Biochemist: The target is a DUF6876 domain-containing protein from Aetokthonos hydrillicola.

Target sequence: MSGAQEKKLKGMKMKLSDKASNLLLELRNFTGSETLFYIPPFKTFNYTEGVRYLAQEAGAYWLIQLIAGFQKDKRLKAKWEILLDFQLWKLTVNEDKTAVLCCEDGNYNVILSHKIEYTNFPLSEIELFCENQVLLLPTEH

Starting binder: ERRVQYDKEDFLAFLFFLYFFLRFFSGGVNEEEIDEPARAAPGVSFKTLLKFVLYVFLYDFFDFIRERR

Predicted complex (target, then binder):
């Protein structure tokens, strides 16, 4: 392994670590939201300024859209009285770039678990709350 | 504070997902492009996104039409 190849590999690791660390720091600044966002296909599903920032910086509008779609899933509808009030969404990204998106209620019960074959999402994990059809960061709660 | 605002960037990303879907069915996308992150790629495997976008689009499309005005 040449020194140039080793240096390039180290540079790549540092860049990814800095991006993830900076994103995590910036997310802490979102403690509330005056504006909620939507798109026409999911008009009754909103997200906060902090969730929008996450989607912009992580290239993860697909995550918002996927969660919005899951609001119509039969597994969520089966416990809708509880889940309309509160849902915990967890995305966990493995080293091989596979991931799992999981929805739990507030009592640690798994409502659904969806395998993602590939994502370049930059964080190893992220948690989001969904309350009354509003997706938000835990720090915005 | 209860402003609800249309997110143009998010909707453009949604439309790009539909565009990749249409390319896939038109035969303009080979199997290697299925996993490749294009400039407008969603950052997640195309098969996964396509499955849920289609499912959700069908349900929300009917609601979207009814609530258009």
């Amino acid at each position: 392994m040449s020194g140039a190849q080793e240096k390039k590999l180290k540079g790549m690791k540092m860049k990814l670590s800095d991006k993830a660390s900076n994103l995590l720091l910036e997310l802490r600044n979102f403690t509330g939201s005056e504006t909620l966002f939507y798109i026409p296909p999911f008009k009754t599903f909103n997200y906060t300024e902090g969730v929008r920032y996450l989607a912009q910086e992580a290239g993860a509008y697909w995550l918002i859209q996927l969660i919005a779609g899951f609001q119509k899933d039969k597994r969520l509808k089966a416990k809708w009285e509880i889940l309309l009030d509160f849902q915990l969404w967890k995305l966990t990204v493995n080293e091989d770039k596979t991931a799992v998106l999981c929805c739990e209620d507030g009592n640690y019960n798994v409502i659904l678990s969806h395998k993602i074959e590939y994502t370049n999402f930059p964080l190893s994990e992220i948690e989001l709350f969904c309350e009354n059809q509003v997706l938000l960061l835990p720090t915005e709660h | 504070e209860r402003r609800v605002q249309y997110d143009k960037e998010d909707f453009l990303a949604f439309l790009f997902f539909l565009y990749f879907f249409l390319r896939f069915f038109s035969g303009g996308v080979n199997e290697e492009e299925i996993d490749e992150p294009a400039r407008a790629a969603p950052g997640v495997s195309f098969k996964t996104l396509l499955k849920f976008v289609l499912y959700v689009f069908l349900y929300d499309f009917f609601d979207f039409i009814r609530e258009r005005r």

Structural biologist: All structures and binding effects here are inferred by computation, not observed.

Biochemist: What does F52L do to the starting binder?

Structural biologist: It is expected to make a stronger binder, and this candidate becomes the template. In the binder's third helix, Phe52 rests against target Leu66, while leucine reaches Gln65 too. Elsewhere, binder Ser45 and Thr48 gain hydrogen bonds to the target's Glu117 backbone and His114, and binder Asp60 forms a salt bridge with target Lys72. The smaller side chain may let the helix settle better.

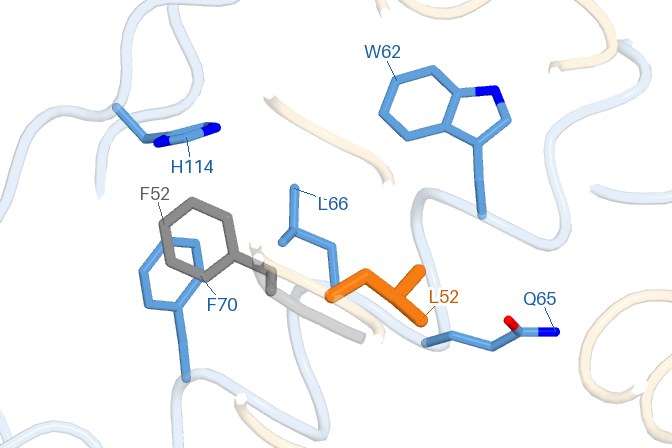
F52L near target Trp62, Gln65 and Leu66, with the old side chain gray, the new one orange and target residues blue. Dashes in these pictures mark polar contacts in a single prediction; the description keeps to bonds found in a majority of the models.

Biochemist: How about D10A+F11I?

Structural biologist: That pair is computed to be unfavorable. In the binder's first helix, Asp10 hydrogen-bonds to target Tyr47 and Gln65, and Phe11 covers target Ile39, Pro40 and Pro41. Alanine loses those bonds, and isoleucine makes no lasting contact. Either loss could be responsible.

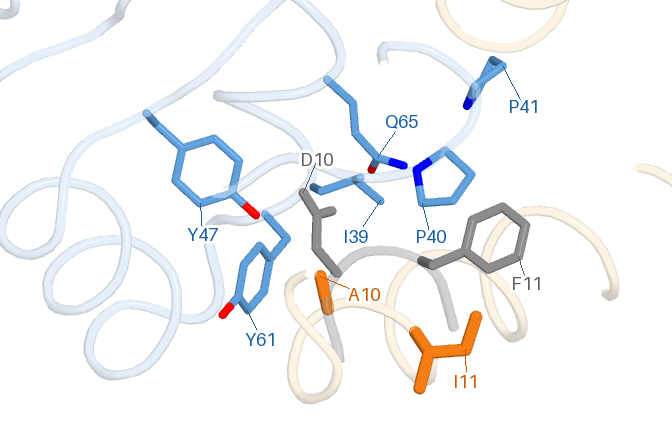
D10A+F11I with target Ile39, Pro40, Pro41, Tyr47 and Gln65.

Biochemist: And Y6F+L58P?

Structural biologist: This candidate is expected to be a stronger binder and takes over as the template. On the binder's strand, Phe6 lies against target Tyr38 and Pro40 as tyrosine does, so the hydroxyl seems dispensable. Loop position 58 stays off the target with either residue. Binder Tyr55 gains a backbone hydrogen bond with target Lys72, and binder Val56 meets target Pro41, though the Asp60 salt bridge goes. Neither swap can be credited alone.

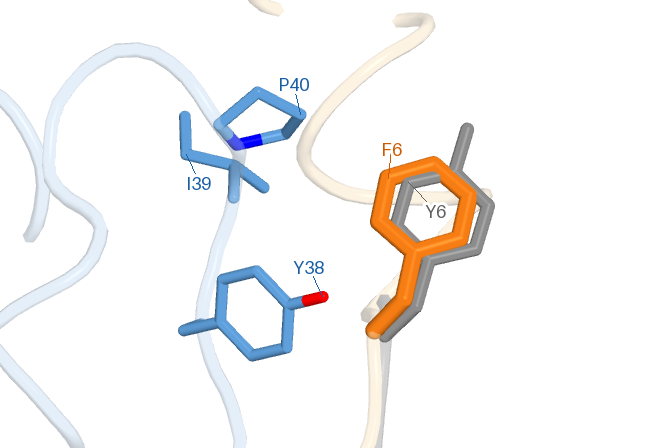
Y6F beside target Tyr38, Ile39 and Pro40.

Biochemist: What comes of P42V+F64V?

Structural biologist: A much stronger binder is expected, so both swaps join the template. Position 42, in the binder's second helix, only grazes target Gly59 and Trp62 before and after, and position 64, in the fourth, has no persistent contact. However, binder Thr48 and Leu52 now meet target Trp62, and binder Asp7 hydrogen-bonds to target Tyr61. The benefit may be indirect, through how the helices sit.

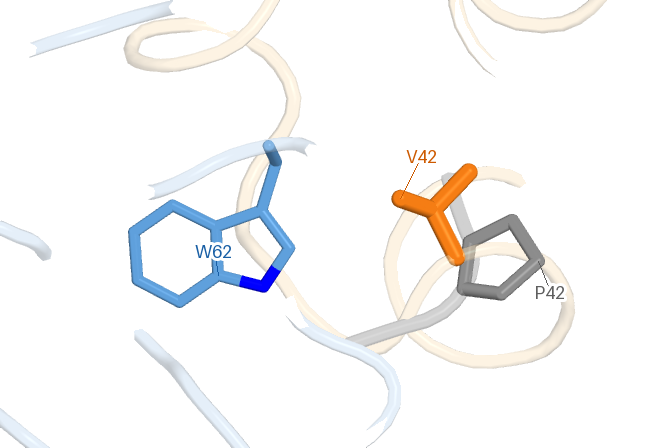
P42V near target Trp62.

Biochemist: What about D10N+F11G?

Structural biologist: It is computed to be strongly unfavorable. Binder Asn10 bonds to target Tyr61 instead of Tyr47 and Gln65, while Gly11 gives up the ring's cover of target Pro40 and Pro41 and scarcely reaches Ile39. Glycine may also loosen the helix.

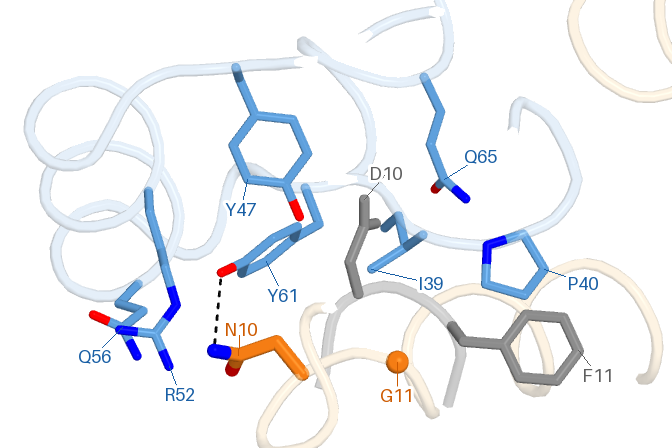
D10N+F11G with target Ile39, Pro40, Tyr47, Tyr61 and Gln65.

Biochemist: How does R2L+R39Q fare?

Structural biologist: Expect a much weaker binder. Near the binder's N-terminus, Leu2 keeps arginine's contacts with target Glu34 and Leu36, and in the second helix Gln39 still touches target Tyr118. Those contacts don't explain the drop, but binder Thr48 and Leu52 leave target Trp62. Removing positive charge near target glutamates may also matter.

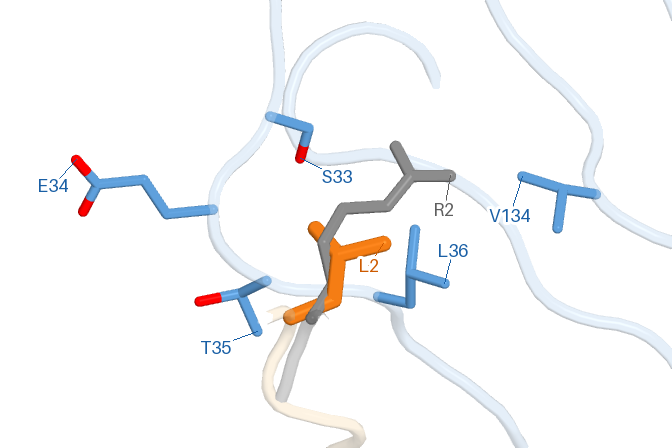
R2L near target Glu34, Thr35 and Leu36.

Biochemist: Does Q5K+K51T change anything?

Structural biologist: It is computed to be about neutral, so the template stays. On the binder's strand, Lys5 keeps the backbone hydrogen bonds to target Leu36 and Tyr38 and adds contact with Thr35. In the third helix, Thr51 retains target Leu66 and His114 but loses Phe70. It also removes a positive charge near target Arg75, which may compensate.

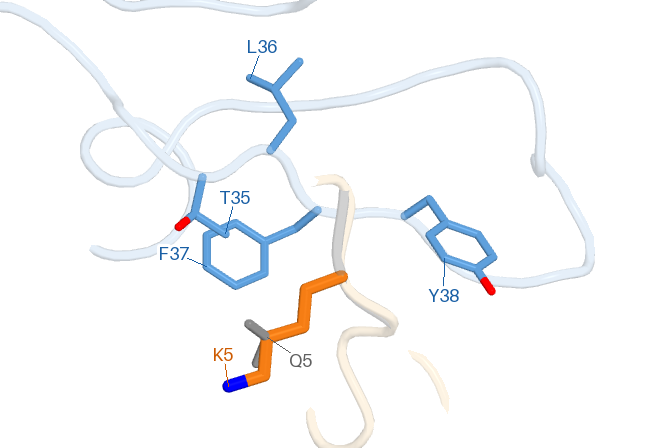
Q5K beside target Thr35, Leu36, Phe37 and Tyr38.

Biochemist: And Q5K alone?

Structural biologist: Binding is again expected to be about the same. Binder Lys5 touches target Thr35 as well as Phe37, with the strand pairing intact. This suggests K51T has little net effect either.

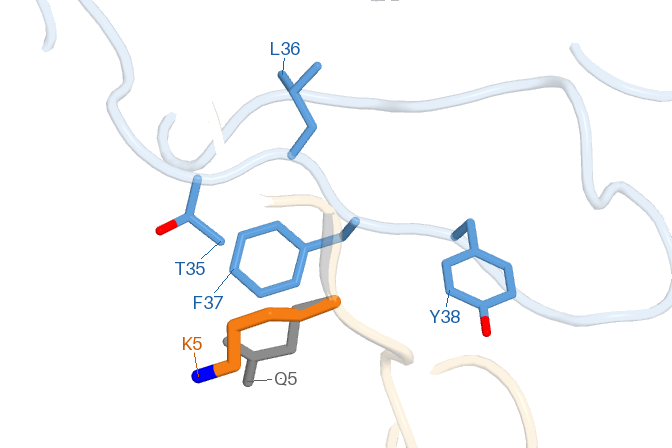
Q5K alone, with target Thr35, Leu36, Phe37 and Tyr38.

Biochemist: What happens with L49Y+K51Y?

Structural biologist: The candidate is expected to be a weaker binder. In the binder's third helix, Tyr49 only brushes target Trp62, as leucine does, and Gln65. Tyr51 keeps target His114 but loses lysine's contacts with Leu66 and Phe70. Binder Thr48 and Leu52 also leave target Trp62, so the bulky rings may displace the helix.

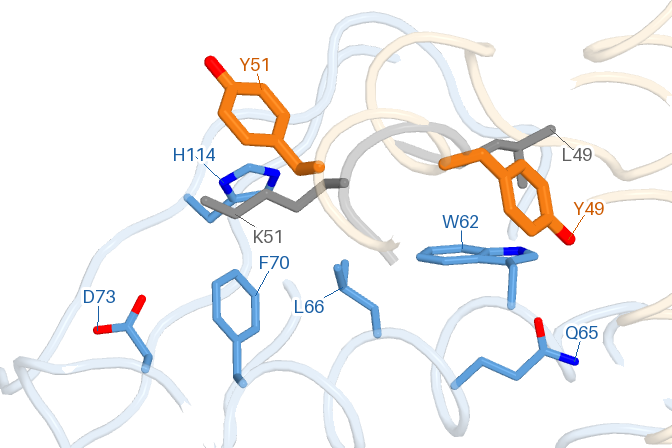
L49Y+K51Y with target Trp62, Gln65, Leu66, Phe70 and His114.

Biochemist: What is the verdict on R3Y+G43H?

Structural biologist: The computed effect is highly unfavorable. Binder Tyr3 preserves the strand's backbone bonds to target Glu34 and Leu36. Binder Gly43, in a loop, makes backbone hydrogen bonds with target Thr119 and Asn120, and histidine loses them. That makes G43H the likelier culprit, though it isn't isolated.

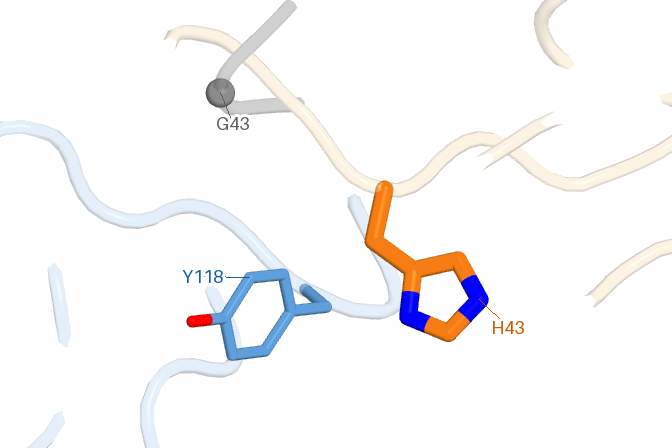
G43H near target Tyr118, with the old binder overlaid on the new pose.

Biochemist: How does Q5I compare with the template?

Structural biologist: It is expected to bind about equally well and is not kept. Like lysine, binder Ile5 adds target Thr35 to glutamine's Phe37 contact and retains the backbone bonds. The backbone seems to do the work here.

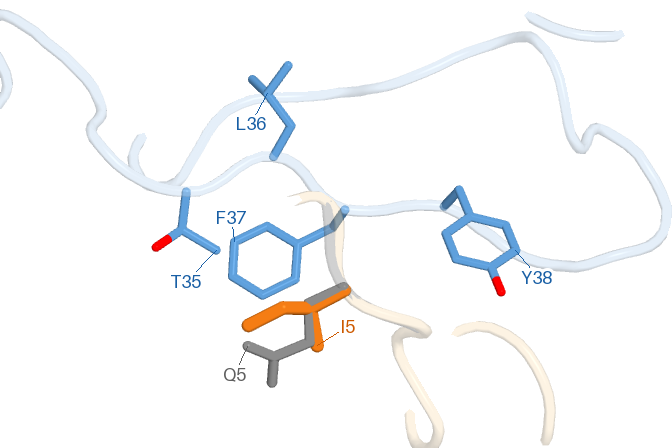
Q5I beside target Thr35, Leu36, Phe37 and Tyr38.

Biochemist: What about D10N+R39E?

Structural biologist: Together they are computed to be very unfavorable. This time binder Asn10 keeps the bonds to target Tyr47 and Gln65, and binder Glu39 still touches target Tyr118. Yet binder Asp7 loses its bond to target Tyr61, and binder Thr48 and Leu52 lose target Trp62. Charge may contribute, since position 10 becomes neutral and position 39 turns negative near target Glu117.

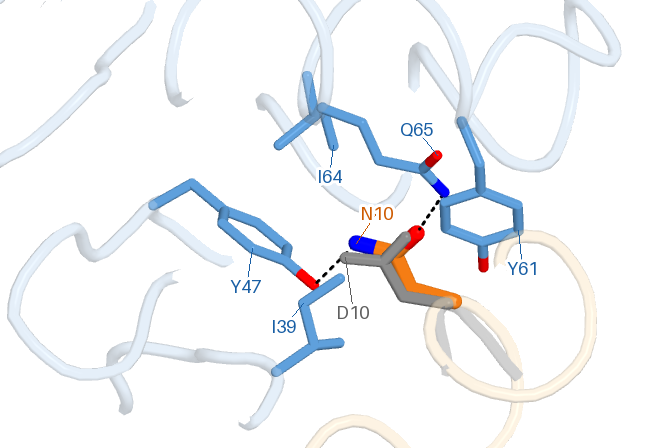
D10N with target Ile39, Tyr47, Tyr61 and Gln65.

Biochemist: And D60E?

Structural biologist: That swap is computed to be essentially neutral and is left out. In the current template, this fourth-helix position makes no lasting target contact, and the longer acid adds none.

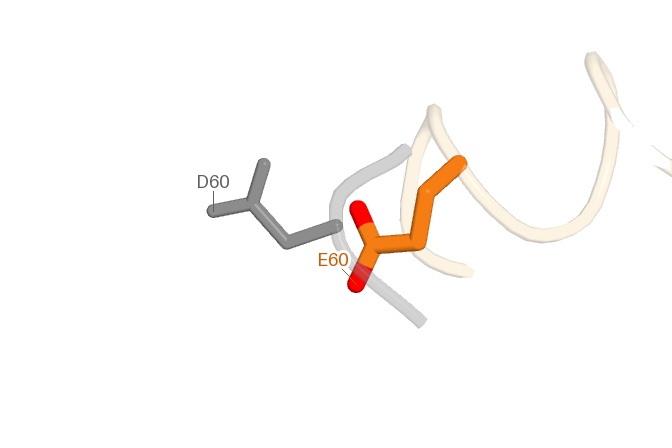
D60E, with no target residue close enough to draw.

Biochemist: Where does F17Y+G43V land?

Structural biologist: A far weaker binder is expected. In the binder's first helix, Tyr17 lies against target Trp62 and Gln65 just as phenylalanine does. Val43, like histidine, loses the backbone bonds to target Thr119 and Asn120, and binder Lys47 loses its salt bridge with target Glu117. The loop probably needs glycine's small size or backbone freedom.

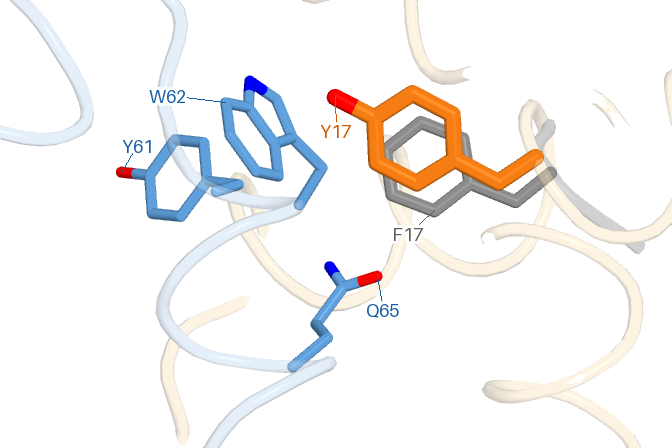
F17Y beside target Tyr61, Trp62 and Gln65.

Biochemist: What does D10K+V44I do?

Structural biologist: It is computed to be heavily unfavorable. Binder Lys10 still bonds to target Gln65 but loses Tyr47, and neighboring binder Phe11 leaves target Ile39. In the binder's loop, Ile44 keeps target Trp62 and adds Thr119. A long, positive side chain at position 10 seems the likelier problem.

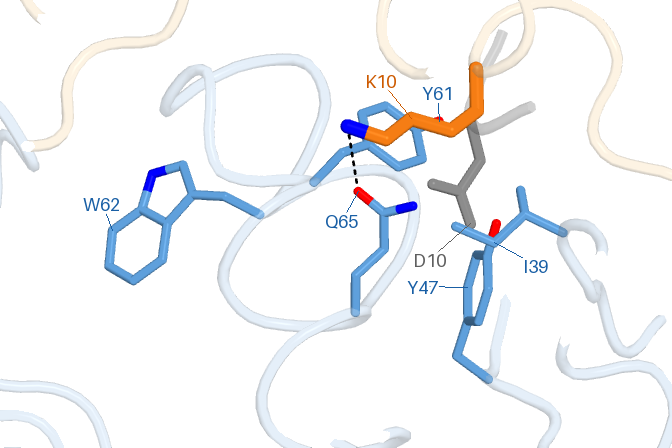
D10K with target Ile39, Tyr47, Tyr61 and Gln65.

Biochemist: And D7E?

Structural biologist: This candidate is expected to be a much weaker binder. Just after the binder's strand, Asp7 nestles against target Phe37, Tyr47, Arg52 and Tyr61. Glutamate keeps the Arg52 salt bridge and the hydrogen bonds to Tyr47 and Tyr38, but loses the Tyr61 bond and the close fit against Phe37, Tyr47 and Arg52. Binder Glu9 also loses its links to target Arg52 and Gln56. With the charge unchanged, the extra methylene apparently disrupts this network.

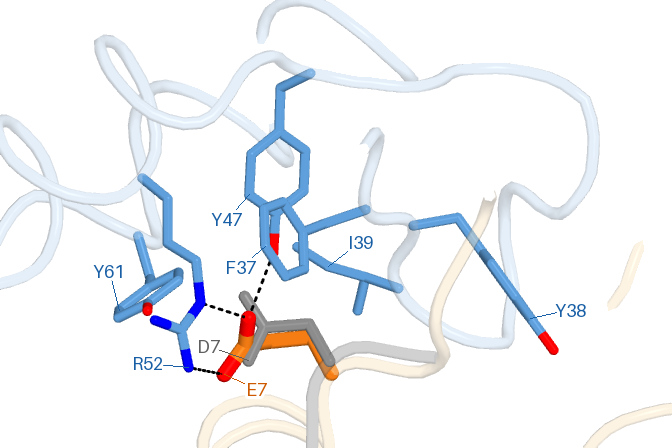
D7E with target Phe37, Tyr47, Arg52 and Tyr61.

Biochemist: Which design is best overall?

Structural biologist: The template carrying Y6F+P42V+F52L+L58P+F64V, which is expected to be a much stronger binder than the starting design.

Final sequence: ERRVQFDKEDFLAFLFFLYFFLRFFSGGVNEEEIDEPARAAVGVSFKTLLKLVLYVFPYDFFDVIRERR

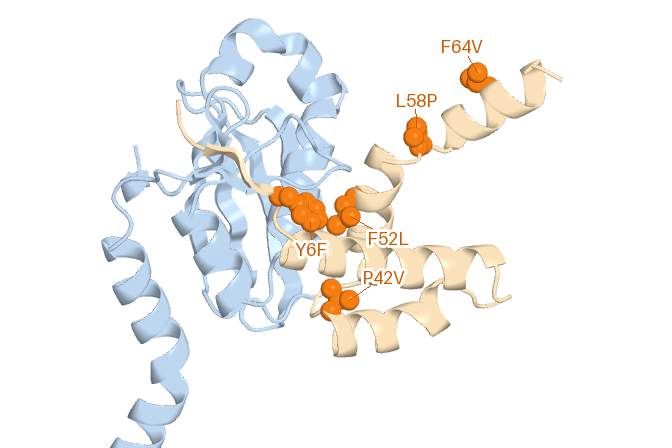
The final complex, with the target pale blue, the binder pale orange and side chains that differ from the start as orange spheres.

Biochemist: So what does this target want from a binder?

Structural biologist: The predictions favor a strand whose backbone pairs with target Glu34, Leu36 and Tyr38, with latitude in the side chain at binder position 5. They favor a short acid at binder position 7 and, less certainly, at 10, with Glu9 alongside, facing target Tyr47, Arg52, Tyr61 and Gln65. Aromatic rings at binder positions 6 and 11 cover the target's Tyr38 to Pro41 stretch. Binder Gly43 and Ser45 bond along target Glu117 to Asn120, while binder Phe17, Thr48 and Leu52 gather around target Trp62, with leucine preferred to phenylalanine at 52.

In the binder, they argue against lengthening Asp7. Paired swaps also caution against replacing Asp10, Gly43 or Arg39, shrinking Phe11, or putting tyrosines at both 49 and 51.